Scientist: A histidine on one strand of the target lies among the binder's loops. The target is the FKBP-type PPIase domain of trigger factor from Chlorobaculum parvum, and the binder is a nanobody.

Target: GDTLIGDVTKLDADGNAVENGKNENHHFNLEYLPADNPFRMALEGRKAGDSVEVNVEPKEEGGEAIRYRVDVKEVKRLELP

Starting nanobody: QLQLVESGGGLVQAGGSLRLSCTASGSTDYMGWFRQGPGKEREFVAVIYGFIETTYYVDSVKGRFTISRDNAKNTLYLQMNSLKSEDTAVYYCAAVTSPAPSRYYWGKGTRVTVSS

The two are predicted to dock like this:
């Protein structure tokens, strides 16, 4: 499966980056994400230069969804030994 | 250069439990477990993505294995319950770090033997 590399930013309700909410050059191995995972669904088929928002629903009733923006920088395959 | 050290392997009867640990020498984007059974290729077991707080498991271990991470100790865990003989393998800790070069870093492995 492909590895996607992008900058991930957690967003507040107004769409602004939260404090300490950015992880630059985050690696996503799309093969190692559940088929129904919000990141896999949003990132499959994307390419460098794309920017997408991903909403992650809370696991517990009453929790808030977490909004992310992923700025895609690279898509490549990492080798296994 | 990131270093990964596994521990917790051993001999256990089928139906038993074991907890594996892997200590990393630095920060990682995601960490996971792979395993290599006798005469088999190394295969994926489980991964945890710390920043996006997501886990994923190979189907054969879902509901039996739990991956977790203690960020304060830079330590990855694999709780293995309801073990089967097919789980016999050397278990390897793996990690991917940012920035480049993007590659897997591997521990030396810890052996798990499940007796029937």
């Amino acid at each position: 499966g492909d590895t996607l590399i992008g900058d991930v930013t957690k967003l507040d309700a107004d769409g602004n980056a939260v404090e300490n909410g950015k992880n630059e050059n985050h690696h996503f191995n799309l093969e190692y994400l559940p088929a129904d995972n919000p990141f896999r669904m949003a990132l499959e088929g994307r390419k460098a230069g794309d920017s997408v928002e991903v909403n992650v629903e809370p696991k517990e009733e009453g929790g808030e969804a977490i909004r992310y923006r992923v700025d895609v920088k690279e898509v490549k395959r990492l080798e296994l030994p | 250069q990131l270093q990964l050290v596994e521990s917790g392997g051993g001999l256990v009867q089928a139906g038993g439990s074991l907890r594996l640990s892997c200590t990393a020498s630095g920060s990682t984007d995601y960490m996971g477990w792979f395993r290599q059974g006798p005469g088999k290729e190394r295969e994926f077991v489980a991964v945890i993505y710390g920043f996006i707080e997501t886990t994923y498991y190979v189907d054969s271990v879902k509901g039996r294995f739990t991956i977790s991470r203690d960020n304060a100790k830079n330590t990855l865990y694999l709780q293995m319950n309801s073990l089967k003989s097919e789980d016999t393998a050397v278990y390897y800790c793996a990690a991917v770090t940012s920035p480049a070069p993007s590659r897997y870093y591997w521990g030396k492995g810890t052996r798990v033997t499940v007796s029937s």

What holds them together?

Colleague: That histidine, target H27, meets binder D29 and Y30 in CDR1 and V96 and S102 in CDR3. CDR2 covers a patch including target V8, F28 and F39, while the framework rests against target Y32 and L80. Numbering is sequential along each chain, with no antibody scheme. Every structure and outcome here is a computed prediction, not a laboratory measurement. Each mutant is built on the incumbent, the best binder so far.

Scientist: What would you expect from D29->N/Y30->T/S98->R?

Colleague: Stronger binding is predicted, and this becomes the incumbent. Binder N29 trades the aspartate's hydrogen bond to target H27 for bonds to N23 and the E24 backbone. Binder T30 bonds to the backbone of target H27, replacing the tyrosine's packing. In CDR3, R98 loses the serine's bond to target N25 and only grazes N23. Small neutral groups may suit this strand, but no edit is isolated.

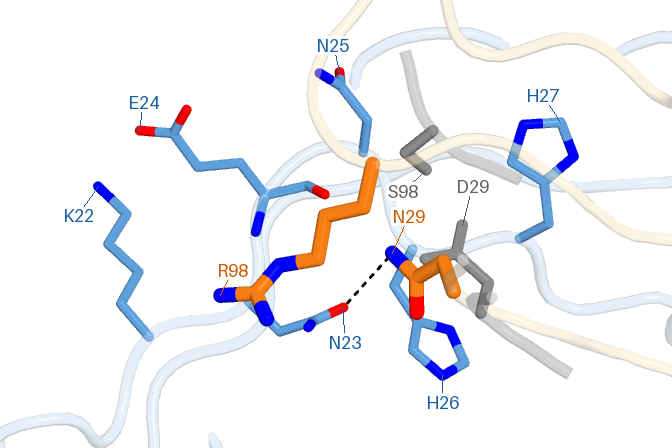
Binder D29->N/S98->R beside target N23, E24, N25 and H27, with old side chains gray, new ones orange and target residues blue. In every panel, a dashed line is a polar contact in that particular model; only those that persist from model to model count as bonds in the text.

Scientist: Does N29->Y/F51->E/V96->L reduce affinity?

Colleague: Yes, predicted affinity falls sharply, with no reliable placement of the binder. In the incumbent, N29 bonds to the target strand, V96 leans on target H27, and F51 in CDR2 lies across target V8, K10 and G21 through N23. Glutamate could be a poor substitute for that broad ring, even near lysines, though the other edits may also hurt.

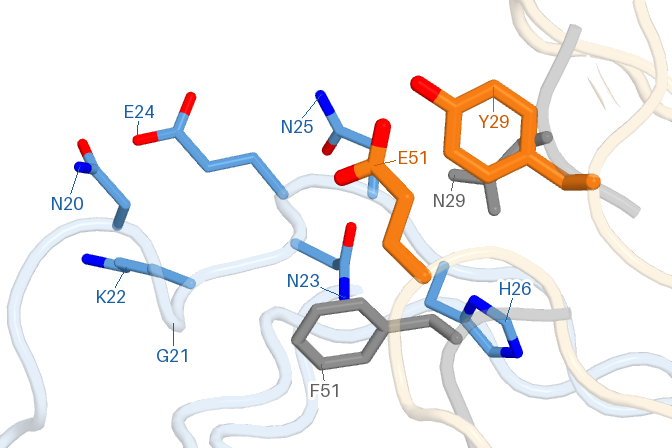
Binder F51->E/N29->Y beside target N20 through H26.

Scientist: Pick the word for E53->D: stronger or weaker?

Colleague: Slightly stronger in the prediction, so it is carried forward. The CDR2 glutamate brushes target K10, whereas the shorter aspartate has no steady partner, and binder I52 loses its contact with target H26. These contacts don't explain the small gain.

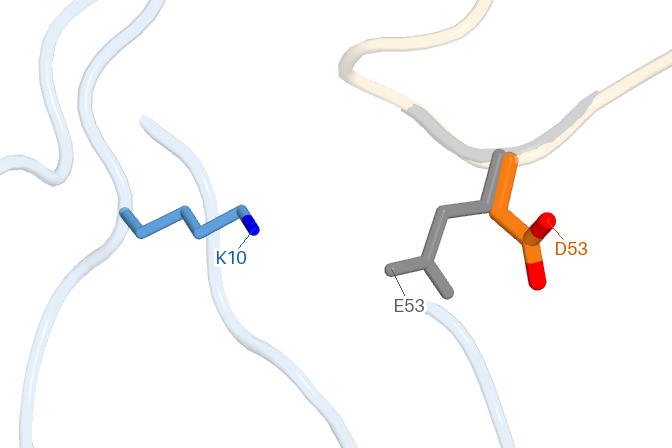
Binder E53->D beside target K10.

Scientist: Describe how Y56->D binds compared with the incumbent.

Colleague: It is predicted to bind far more weakly, and its position is uncertain. Binder Y56, at the edge of CDR2, rests against target Y32, L33 and P34. A short, charged side chain probably cannot cover that largely nonpolar loop, and is costly to shield from water.

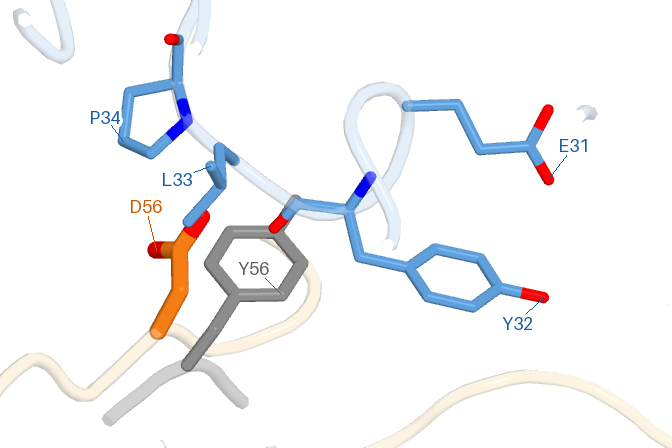
Binder Y56->D beside target E31, Y32, L33 and P34.

Scientist: What should I expect from N29->Y/T30->S/S102->Q?

Colleague: Expect much weaker binding, with no trustworthy arrangement of the complex. The incumbent's N29 and T30 bond to the target backbone at E24 and H27, and its S102 touches H27. Tyrosine at binder 29 recurs from an earlier loss, suggesting that a ring fits poorly there, though it has company both times.

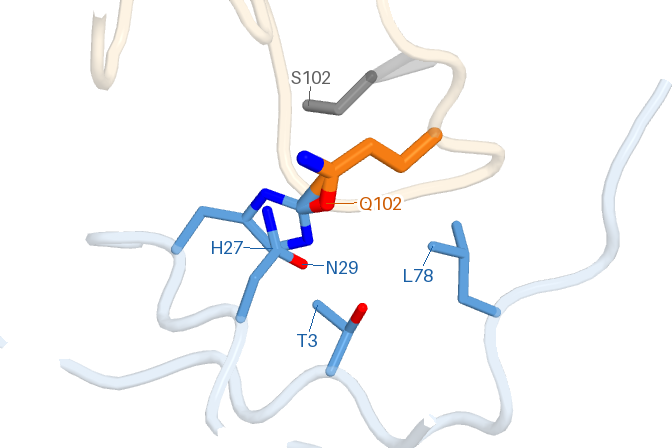
Binder S102->Q near target T3, H27, N29 and L78, with the old binder laid onto the new pose.

Scientist: Does G50->L/Y56->M/A100->D lower affinity?

Colleague: No, predicted affinity is about the same, and the incumbent stays. Binder M56 covers target Y32, L33 and P34 as tyrosine does, so a flexible nonpolar chain seems sufficient. Neither L50 in CDR2 nor D100 in CDR3 has a steady partner. Binder R98 gains a backbone bond to target N25 and binder P101 meets target I5 and N25, but binder R42 and S102 let go of target P81 and H27, respectively.

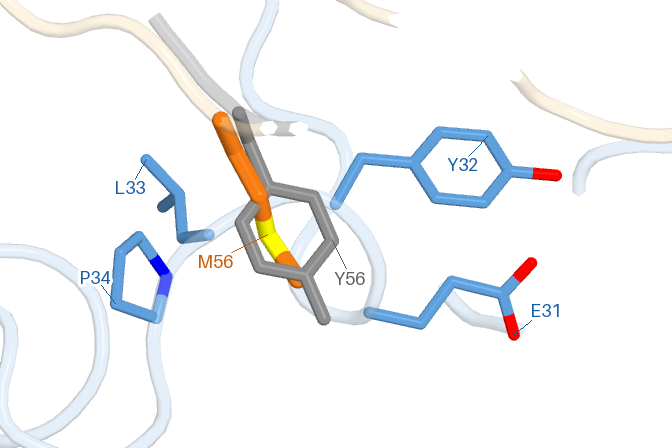
Binder Y56->M beside target E31 through P34.

Scientist: Stronger or weaker for N29->E/P99->S/A100->D?

Colleague: Weaker, as modelled. Binder E29 only skims the strand, without the asparagine's bonds to target N23 and E24, and neither CDR3 edit holds the target. Binder D53 gains a salt bridge to target K59, among other shifts. The longer, charged residue at binder 29 is the likeliest culprit.

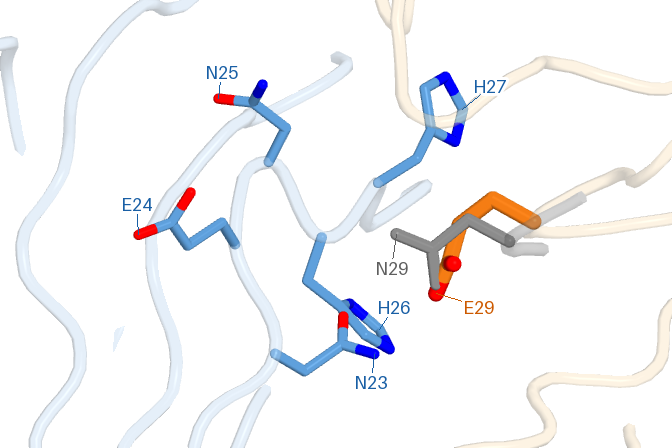
Binder N29->E beside target N23 through H27.

Scientist: How does R98->S/A100->R/S102->G compare with the incumbent?

Colleague: It is predicted to bind more weakly. Yet binder S98 bonds to target E24 and N25, and the backbone of binder G102 to target H27 and K76. Binder R100 finds no partner, and R42 leaves target P81. The contacts don't readily explain the loss; extra hydrogen bonds need not mean a better design.

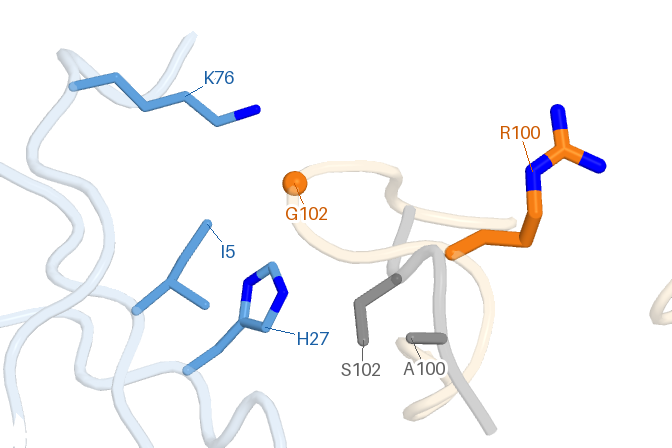
Binder S102->G/A100->R near target I5, H27 and K76, with the old binder laid onto the new pose.

Scientist: What would you expect with Y56->M/P99->S/A100->D?

Colleague: Expect stronger binding; this is the new incumbent. Binder M56 keeps the tyrosine's contacts, while S99 and D100 make no lasting ones. Again binder P101 settles against target I5 and N25, and binder R98 bonds through its backbone to N25, although binder T30 and S102 lose their hold on target H27. The CDR3 edits may reshape the loop. The earlier, similar mutant has G50->L instead of P99->S, so serine may help, leucine may hurt, or both.

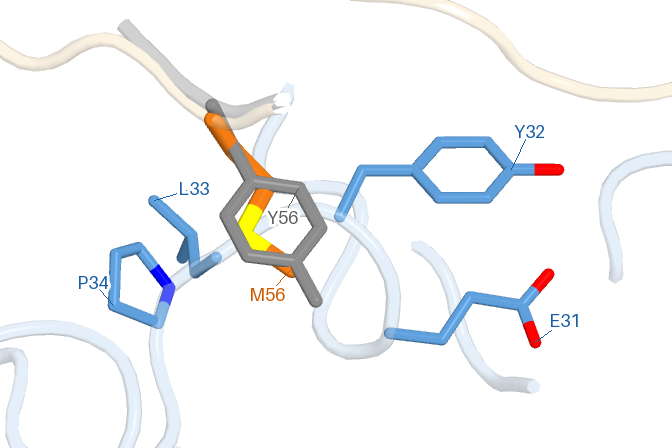
Binder Y56->M with target E31, Y32, L33 and P34.

Scientist: Does T54->S/M56->Y/R98->S reduce affinity?

Colleague: Yes, predicted affinity drops. In CDR2, S54 bonds to target N37, which threonine only brushes, and binder Y56 covers the same loop as methionine. Binder S98 gains a bond to the target E24 backbone, while binder N29 loses its bonds to the E24 and N25 backbone. Serine may be displacing a more useful partner.

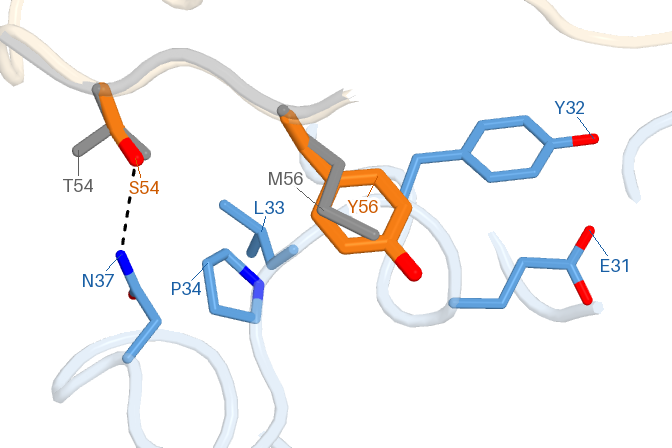
Binder M56->Y/T54->S beside target Y32, L33, P34 and N37.

Scientist: Which word fits N29->L/R98->S/Y104->F, stronger or weaker?

Colleague: Far weaker, by prediction, and the binder has no dependable position. Leucine's side chain cannot make the asparagine's bonds to target N23, E24 and N25. Binder R98 bonds through its backbone, and phenylalanine keeps the ring that Y104 in CDR3 sets against target H27 and L78, so I suspect leucine most.

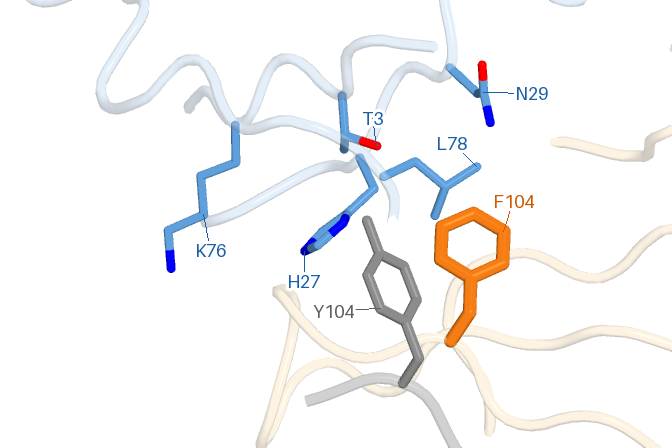
Binder Y104->F near target H27, N29, K76 and L78.

Scientist: Describe D53->G/T54->S/M56->Y against the incumbent.

Colleague: Its modelled binding is weaker. In this incumbent, D53 forms a salt bridge with target K59, which glycine removes. Binder S54 again bonds to target N37, and binder Y56 retains the loop contacts. Losing the charge pair may matter, but the other two edits also appear together in an earlier loss.

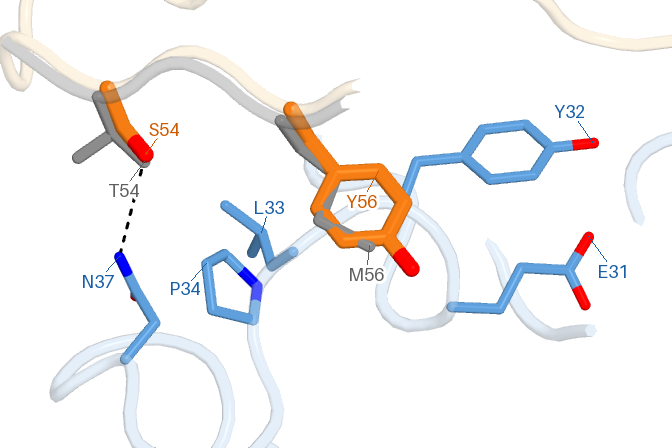
Binder M56->Y/T54->S with target E31 through P34 and N37.

Scientist: What do you expect from N29->Y/T54->Q/M56->L?

Colleague: Expect far weaker binding, with a complex too uncertain to read. The incumbent's T54 is peripheral, and leucine preserves the nonpolar character of its M56. That points toward tyrosine disrupting the bonds to target N23, E24 and N25, consistent with the other mutants carrying it.

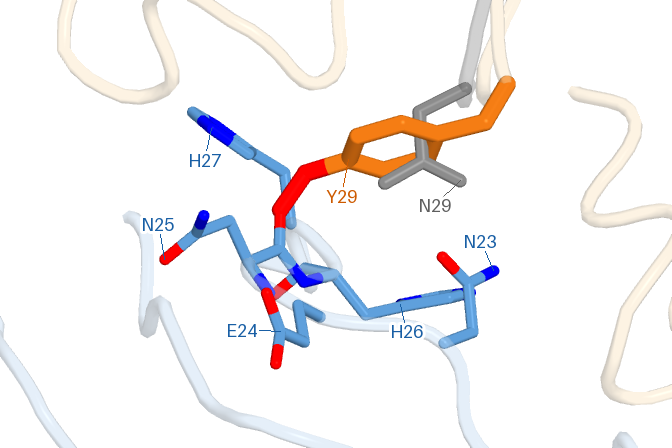
Binder N29->Y beside target N23 through H27.

Scientist: Does T30->V/T54->E/M56->Y cost affinity?

Colleague: No, computed affinity is roughly unchanged, so the incumbent remains. Binder V30 sits against target H27 more fully than threonine, binder E54 bonds to target N37, and binder Y56 keeps the loop covered. Elsewhere, binder S102 gains target K76 while binder I52 loses target F28, among other exchanges that may cancel.

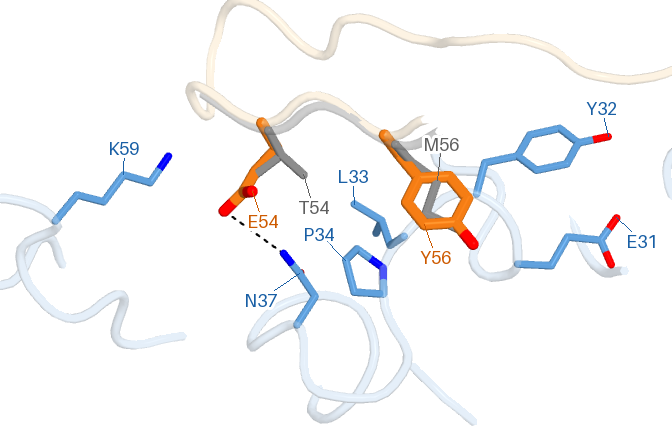
Binder M56->Y/T54->E near target Y32, L33, P34, N37 and K59.

Scientist: Stronger or weaker with T54->V/T55->W/S102->Y?

Colleague: Much weaker in the prediction. V54 and W55 in CDR2 stay as marginal as the threonines. Binder Y102 reaches target I5, E74 and K76, where serine only grazes K76, but binder N29 loses its bonds to target N23 and E24, and binder R42 leaves target P81. The added bulk may shift the binder off its established contacts.

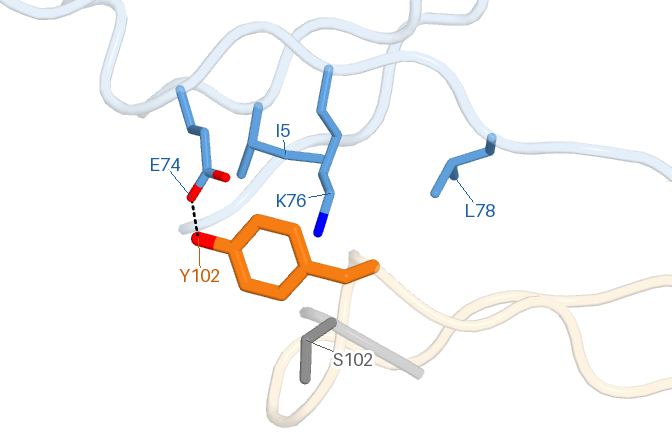
Binder S102->Y beside target I5, E74, K76 and L78.

Scientist: How does D53->W/P101->D/Y104->R bind relative to the incumbent?

Colleague: Far more weakly, as predicted, without a credible docking arrangement. The edits remove the acid paired with target K59, the proline against target I5 and N25, and the ring against target H27 and L78. Charges probably suit those CDR3 packing positions poorly, but the effects can't be separated.

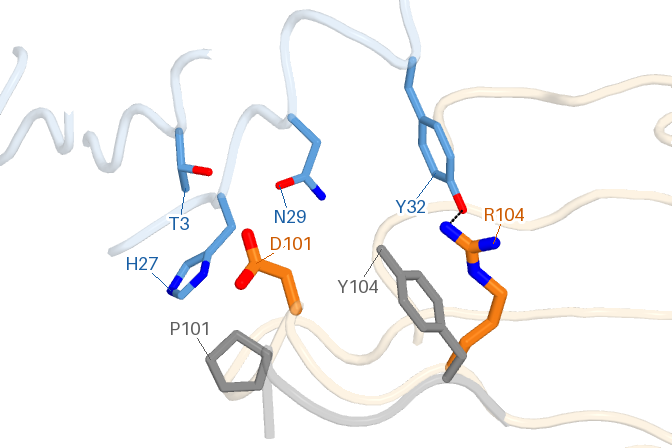
Binder P101->D/Y104->R near target T3, H27, N29 and Y32, with the old binder laid onto the new pose.

Scientist: What would you expect of Y49->E/I52->F/M56->F?

Colleague: Expect much weaker binding, with the geometry unresolved. In CDR2, Y49 lies against target H26 and L33 and hydrogen-bonds to target N29 and Y32, a dual role glutamate is unlikely to fill. Binder I52 nestles among target H26, F28, F39 and Y68, where phenylalanine might crowd. Binder 56 already accepts a ring, making that edit less suspect.

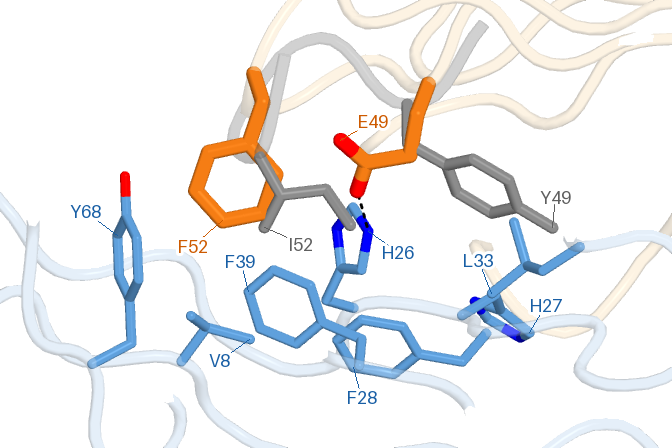
Binder I52->F/Y49->E among target H26, F28, L33, F39 and Y68.

Scientist: Does N29->D/R98->N/Y104->L reduce affinity?

Colleague: Yes, it is predicted to. Binder D29 bonds to target N23 and H26 but gives up the E24 and N25 backbone, while binder N98 adds bonds to target N23 and E24. Binder L104 keeps target L78 but loses H27. Aspartate lacks asparagine's hydrogen-bond donor, and leucine lacks the ring; either could matter.

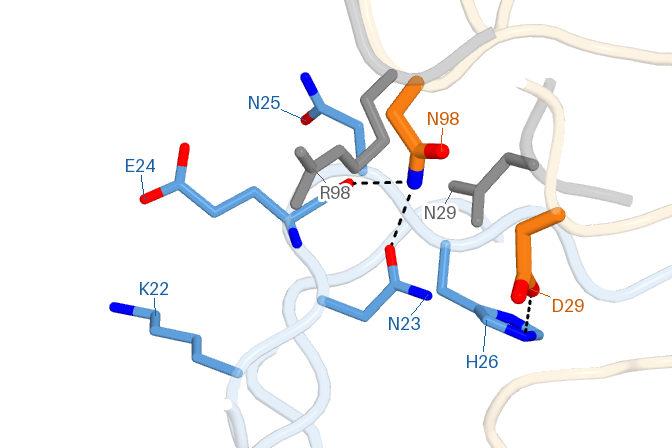
Binder R98->N/N29->D beside target K22 through H26.

Scientist: Which design is best overall?

Colleague: The one carrying D29->N/Y30->T/E53->D/Y56->M/S98->R/P99->S/A100->D. It is predicted to bind far better than the start, with moderate confidence in its interface.

Its sequence: QLQLVESGGGLVQAGGSLRLSCTASGSTNTMGWFRQGPGKEREFVAVIYGFIDTTMYVDSVKGRFTISRDNAKNTLYLQMNSLKSEDTAVYYCAAVTRSDPSRYYWGKGTRVTVSS

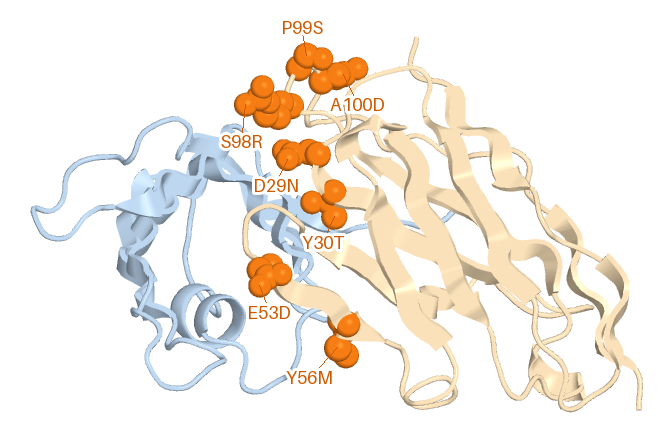
The whole final complex, with the target pale blue, the binder pale orange and side chains that differ from the start as orange spheres.

Scientist: So what does this target want from a binder?

Colleague: The predictions favor asparagine at binder 29, bonding to target N23 and the neighboring backbone. Every mutant replacing it fares worse, though always alongside other edits. At binder 56 they favor methionine or tyrosine over target Y32, L33 and P34, and aspartate there is very damaging by itself. At binder 53, aspartate has a slight edge over glutamate, and it pairs with target K59 in the best design.

They also favor keeping the binder's aromatic Y49, F51 and Y104 and nonpolar I52 and P101, on evidence from combined edits. Its framework F34, F44 and W106 cover target Y32, L80 and P81, but are never varied. The likely things to avoid are charges at packing positions, bulk at binder 29, large rings at binder 55 and 102 together, and new contacts that come at the expense of the asparagine's bonds to the target strand.